# Shaping a nanobody against a DUF7674 protein

The target is a DUF7674 domain-containing protein from an unclassified Collinsella, and the sequence used may be just one domain of it.

Target: MTEHELNAILMDAFPELKEELTLYMEEDGDGMDTGCFLTHEDVLHPFIDQAFKDEDQQILKRVGAYVERLLNLNDEYAENVAIVGIVEWIALDRPPLASLIPFGPKAQAAISEYRAEGNAQ

Starting nanobody: QVQLQESGGGLVQPGGSLRLSCAASGSRFTIVSMGWYRQAPGKQREQVATIFGRVRKDYADSVKGRFTISRDNAKNTVYLQMNSLKPEDTAVYYCNAGSYDSRGSLYDSWGQGTQVTVSS

The two are predicted to dock like this:
Amino acid sequence: MTEHELNAILMDAFPELKEELTLYMEEDGDGMDTGCFLTHEDVLHPFIDQAFKDEDQQILKRVGAYVERLLNLNDEYAENVAIVGIVEWIALDRPPLASLIPFGPKAQAAISEYRAEGNAQ
Amino acid sequence: QVQLQESGGGLVQPGGSLRLSCAASGSRFTIVSMGWYRQAPGKQREQVATIFGRVRKDYADSVKGRFTISRDNAKNTVYLQMNSLKPEDTAVYYCNAGSYDSRGSLYDSWGQGTQVTVSS
Repeated sequence: MTEHELNAILMDAFPELKEELTLYMEEDGDGMDTGCFLTHEDVLHPFIDQAFKDEDQQILKRVGAYVERLLNLNDEYAENVAIVGIVEWIALDRPPLASLIPFGPKAQAAISEYRAEGNAQ
Repeated sequence: QVQLQESGGGLVQPGGSLRLSCAASGSRFTIVSMGWYRQAPGKQREQVATIFGRVRKDYADSVKGRFTISRDNAKNTVYLQMNSLKPEDTAVYYCNAGSYDSRGSLYDSWGQGTQVTVSS
């Protein structure tokens, strides 16, 4: 799938980010064709961090649903953004968040694989 | 585009150990995979070990149990711990990275190589 399509899914899932994403894409990117690792890392990650600080369980629930939505697209780019850009960042750099986000079964399978690899090392 | 700098190669006796390092640098990229490949004289380049993200690892059968790939928390440096080295491990070892640029294009980058020689 294209950057445009994936960024549109991001805006649909988090409408409260639409203005900030648009501004980011105009100033630092290529509009809707901006690379999705950049939009997720520079806009979505701080939003998730703020939701954690605010104890906003509804936003954290939506993050889990968003990740599962991306994984259900069966698209390599969407999967890389979901797994490397979101799930891995939460699981390894934000461990308290990992216990609060209700990840779906595909994300849970990836997280279980991380724990098995970590224990073996 | 991502630039890769390797270090840690050298001469070692059979049964010895070496640790290779590869540092990635550049601007506005996201690395999704890193790995090590090797090429002995007269042979084709072969996969040794790769890591997807920070945890999912894959090894060539010939090095399983002897080599360990790891990546730092920033995901910009990959290491290869090589234990129980054998003469057949002698090769030039190349770092590789798969990365997305600021427009979402996927690039395959290679280091310059570092020589590993296992000899008595």

The site is mostly helical, with exposed hydrophobic side chains such as the target's Phe37, Val84 and Leu92 amid many acidic residues. The nanobody meets it with all three CDR loops. Numbering runs sequentially along each chain rather than following an antibody scheme.

All structures and binding effects here are computed, not measured. Each variant is made from and compared with the template, the best design so far. Mutations are always in the nanobody.

## 1. Thr30Phe

Thr30Phe is predicted to weaken binding. In CDR1, Thr30 rests against the target's Phe37, and the larger ring reaches Glu41 and Val84 as well. Elsewhere, the nanobody's Arg28 trades a hydrogen bond for a salt bridge at target Asp28, while its Arg56 loses a salt bridge to Glu113 and its Tyr100 a hydrogen bond to Asn80. These losses may outweigh the added packing, and the starting design remains the template.

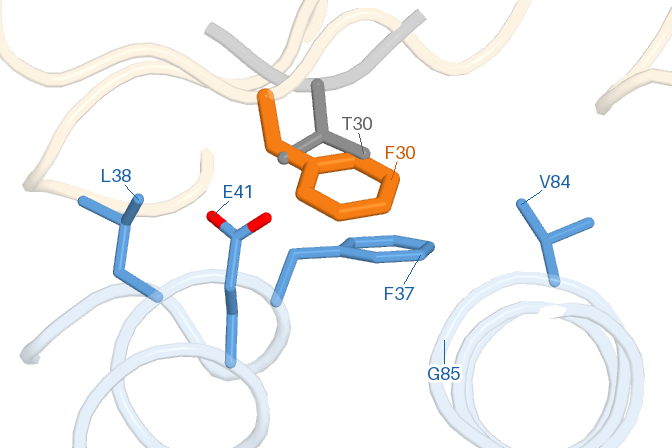
Thr30Phe near target Phe37, Glu41 and Val84, with the old side chain gray, the new one orange and target residues blue. The close-ups each come from a single predicted structure, whose polar contacts are dashed; the text counts only contacts that most of the models share.

## 2. Gly98Arg

The Gly98Arg variant is predicted to bind more tightly. Glycine at this CDR3 position makes no lasting contact, whereas arginine forms a salt bridge with the target's Glu76. The nanobody's Phe52 also gains contact with target Ile83, though Arg28 loses its hydrogen bond to the target backbone. Pairing a long cationic side chain with an available carboxylate probably explains the gain. This variant becomes the template.

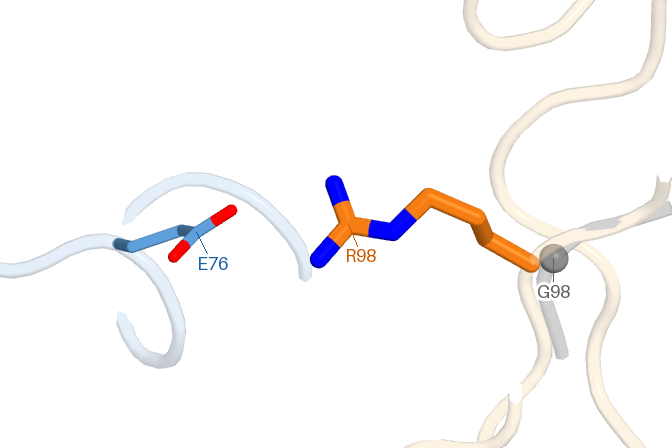
Gly98Arg with target Glu76.

## 3. Lys57Ser

Lys57Ser leaves predicted binding about the same. This CDR2 lysine only grazes the target's Glu117, and serine makes no persistent contact, so there seems to be little to lose. The template keeps Lys57.

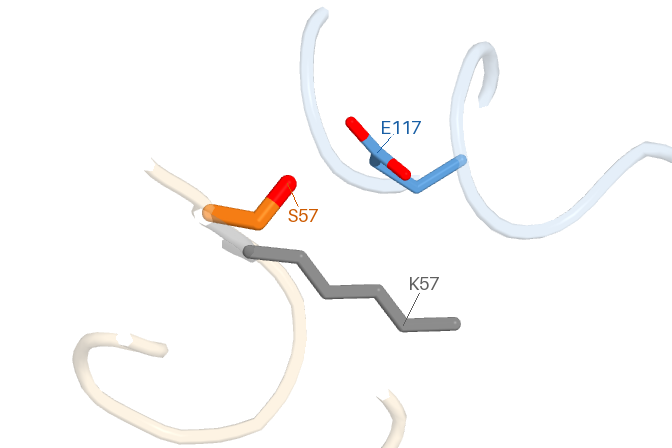
Lys57Ser beside target Glu117.

## 4. Val32Pro

Val32Pro is expected to hurt greatly and is discarded. Val32, in CDR1, nestles against the target's Phe37, Asn80 and Val84; with proline, no reliable binding pose emerges. Proline restricts the backbone and lacks an amide hydrogen, so it may distort the loop as well as remove valine's fit.

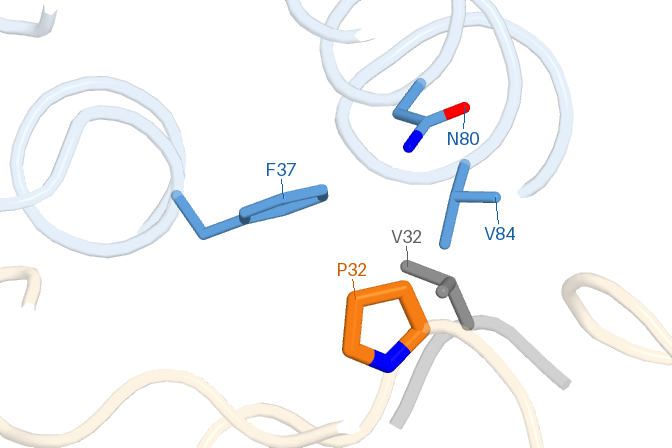
Val32Pro among target Phe37, Asn80 and Val84.

## 5. Gly53Leu

Gly53Leu is predicted to destabilize the complex severely. Gly53, in CDR2, lightly brushes the target's Val84 and Glu88, and the leucine variant cannot be placed with confidence. There may be no room for a side chain, or the loop may need a backbone shape that favors glycine. Gly53 stays.

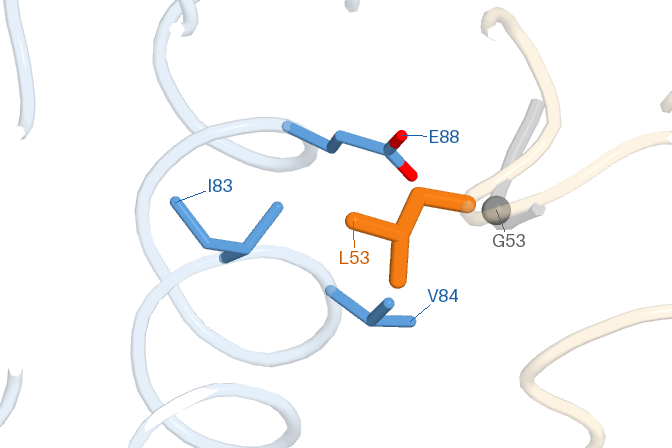
Gly53Leu laid onto the template's pose, near target Ile83, Val84 and Glu88.

## 6. Arg54Lys

With Arg54Lys, the nanobody is predicted to bind far more weakly. Arg54, in CDR2, lies along the target's Glu88 and Leu92, hydrogen-bonds to Glu88 through its backbone and forms a salt bridge with Asp93. Lysine keeps the charge but yields no trustworthy pose, suggesting that arginine's reach and flat guanidinium group matter. The template is unchanged.

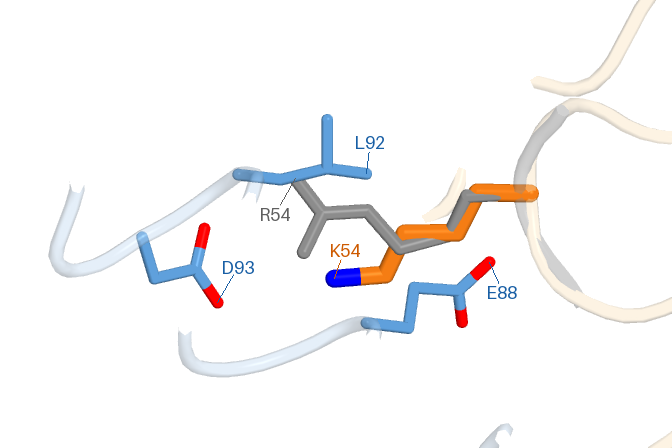
Arg54Lys with target Glu88, Leu92 and Asp93.

## 7. Tyr100Lys

Tyr100Lys is expected to hurt badly. Tyr100, in CDR3, sits against the target's Phe37, Tyr77 and Asn80 and hydrogen-bonds to Asn80. Lysine still touches Phe37 and finds a salt bridge with Glu41, but the nanobody shifts. It gains contacts with target Glu76, Glu79 and Asn80, while its Thr30 leaves Phe37, Phe52 leaves Val84 and Arg54 parts from Asp93. A new charge pair apparently cannot replace the tyrosine's fit, and the mutation is dropped.

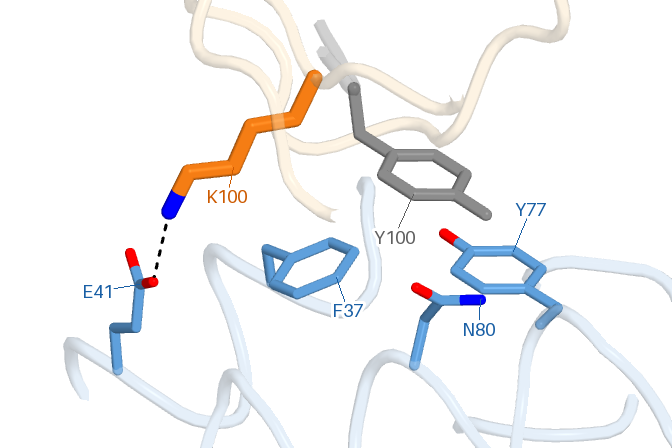
Tyr100Lys among target Phe37, Glu41, Tyr77 and Asn80.

## 8. Tyr100Phe

A large loss of predicted binding follows from Tyr100Phe. Phenylalanine keeps the ring that meets the target's Phe37 and Tyr77, yet the variant has no dependable pose. Only the hydroxyl is missing, which points to the hydrogen bond with Asn80 as important. Tyr100 is retained.

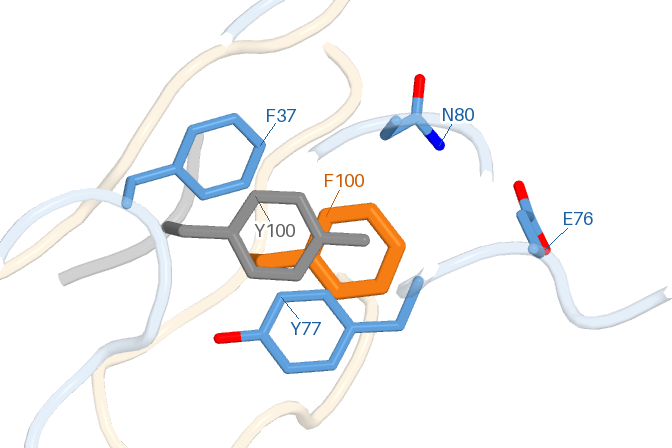
Tyr100Phe near target Phe37, Tyr77 and Asn80.

## 9. Tyr100Thr

Tyr100Thr is predicted to destabilize the complex greatly and is set aside. No convincing pose is found. Threonine offers a hydroxyl, but it is probably too short to place that group where tyrosine does or to cover the target's Phe37 and Tyr77.

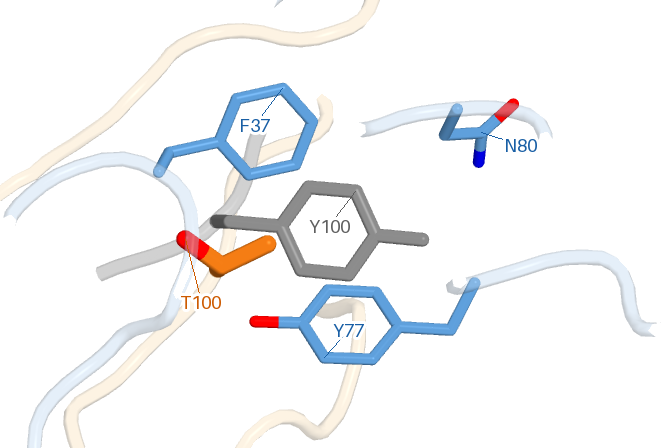
Tyr100Thr with target Phe37, Tyr77 and Asn80.

## 10. Thr30Tyr

The Thr30Tyr variant is predicted to bind much more weakly. Tyrosine extends threonine's contact with target Phe37 to Leu38 and Glu41. However, the nanobody's Val32 loses Val84, Phe52 loses Ile83 and Arg98 loses its salt bridge to Glu76. Accommodating this side chain seems to disturb all three loops on this template, which keeps Thr30.

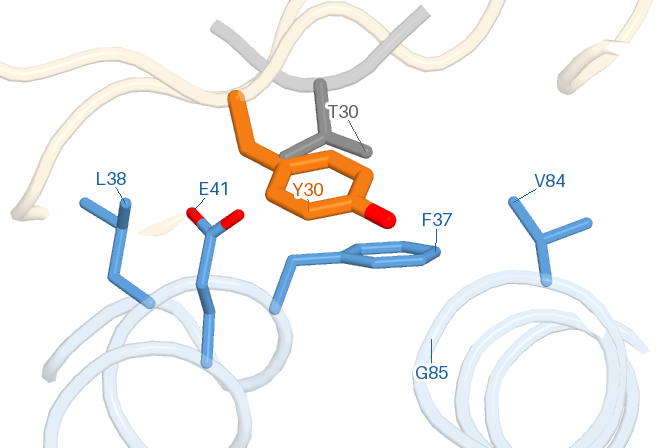
Thr30Tyr beside target Phe37, Leu38 and Glu41.

## 11. Arg56Asn

Arg56Asn is expected to hurt binding. Arg56, in CDR2, leans on the target's Glu113 and forms a salt bridge with it, while the shorter, neutral asparagine hardly reaches it. The lost charge pair is the likely cost, and Arg56 stays.

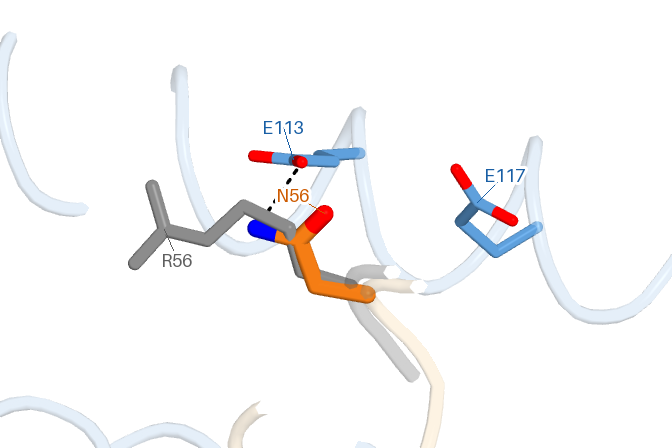
Arg56Asn near target Glu113 and Glu117.

## 12. Ser102Lys

Ser102Lys is predicted to stabilize the complex. This CDR3 position keeps its backbone hydrogen bond to the backbone of target Gly35, and lysine adds packing against Leu38, presumably through its methylene groups. The nanobody's Arg28 also gains contact with Leu38 and a salt bridge to Asp42, and its Val55 meets Leu92. Lysine forms no salt bridge itself, so the benefit may come from packing and these accompanying changes. The template now carries Gly98Arg + Ser102Lys.

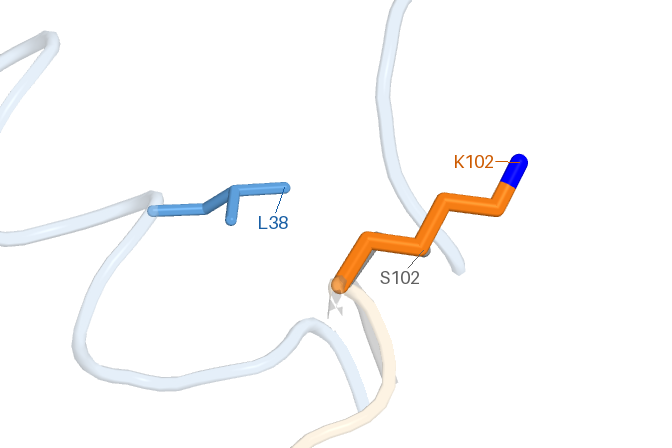
Ser102Lys with target Leu38.

## 13. Thr30Ala

Weaker binding is predicted for Thr30Ala. In the current template, Thr30 both touches target Phe37 and hydrogen-bonds to Glu41. Alanine keeps only the Phe37 contact, and the nanobody's Val32 slips off Val84. New contacts from Phe52 to target Asn80 and from Arg54 to Glu88 apparently do not compensate, so the mutation is not kept.

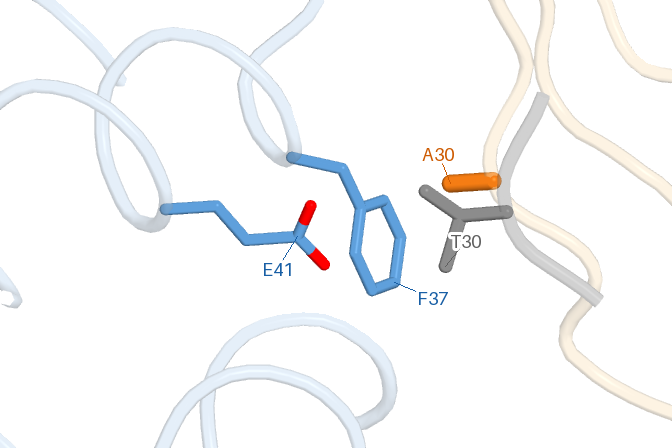
Thr30Ala beside target Phe37 and Glu41.

## 14. Tyr100Leu

Tyr100Leu is predicted to weaken binding sharply, leaving the template as it is. Tyrosine's contacts with target Phe37, Tyr77 and Asn80 give way to an uncertain pose. Leucine supplies hydrophobic bulk without a ring or hydroxyl; together with the lysine, phenylalanine and threonine variants, this suggests the position needs both.

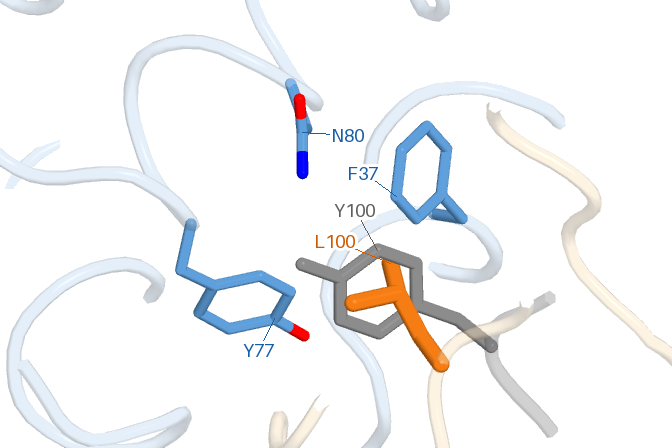
Tyr100Leu laid onto the template's pose, among target Phe37, Tyr77 and Asn80.

## 15. Thr30Phe

On the present template, Thr30Phe is expected to help. Phenylalanine gives up threonine's hydrogen bond to target Glu41 but spreads across Phe37, Leu38 and Glu41. Contact with target Glu117 passes from the nanobody's Val55 to Arg56, and the polar bonds lost in variant 1 survive.

The same mutation was expected to hurt before Arg98 and Lys102 were present. They may hold the nanobody so that the ring fits without disruption, although their separate roles in this reversal are untested. This variant becomes the template.

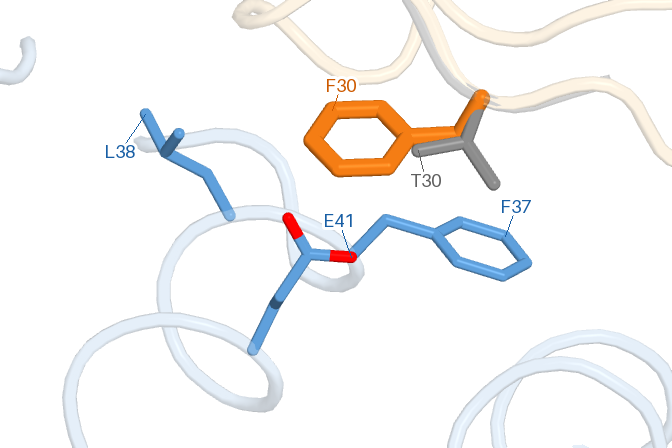
Thr30Phe against target Phe37, Leu38 and Glu41.

## 16. Phe52Ser

Phe52Ser is predicted to destabilize the complex markedly and is not adopted. Phe52, in CDR2, covers the target's Val84, and with serine no credible pose remains. A small polar side chain probably leaves this hydrophobic spot unfilled.

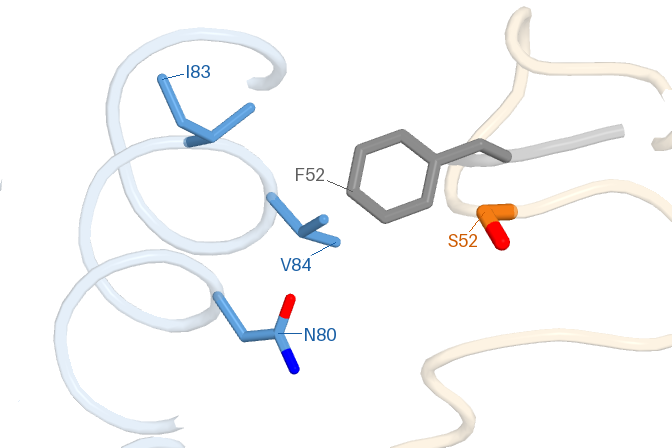
Phe52Ser near target Asn80, Ile83 and Val84.

## What the target asks of a binder

The best design is Thr30Phe + Gly98Arg + Ser102Lys. It is predicted to bind far more tightly than the starting nanobody, with a confidently modelled interface.

Final nanobody: QVQLQESGGGLVQPGGSLRLSCAASGSRFFIVSMGWYRQAPGKQREQVATIFGRVRKDYADSVKGRFTISRDNAKNTVYLQMNSLKPEDTAVYYCNARSYDKRGSLYDSWGQGTQVTVSS

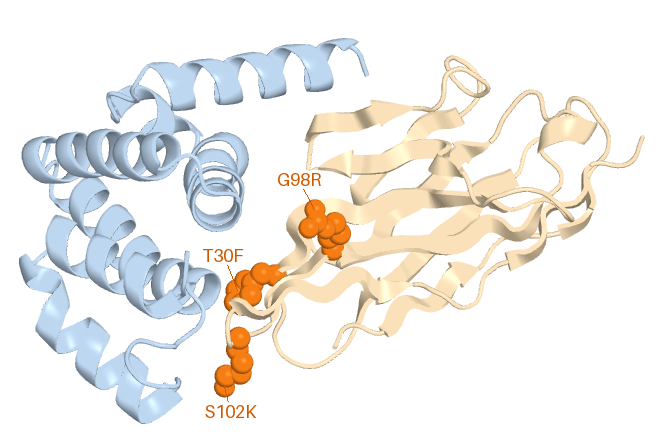
The final complex, with the target pale blue, the nanobody pale orange and the side chains that differ from the start as orange spheres.

The predictions favor close packing on the target's Phe37, Leu38, Tyr77, Asn80 and Val84. On the nanobody, this means valine at 32, phenylalanine at 52 and tyrosine, hydroxyl included, at 100. Lysine at 102 adds contact with Leu38, and phenylalanine at 30 is favored in the design that already has Arg98 and Lys102.

Around this patch, the predictions favor arginines that reach target carboxylates: Arg54 to Asp93, Arg56 to Glu113 and Arg98 to Glu76. Arg28 and Arg103 also form modelled salt bridges but were never mutated, while position 57 tolerates serine.

They disfavor proline at 32, bulk at 53, alanine or tyrosine at 30, small polar residues at 52 or 56 and every tested replacement of Tyr100. Even on this acidic surface, positive charge alone does not appear sufficient: lysine at 54 or 100 is predicted to cost a great deal.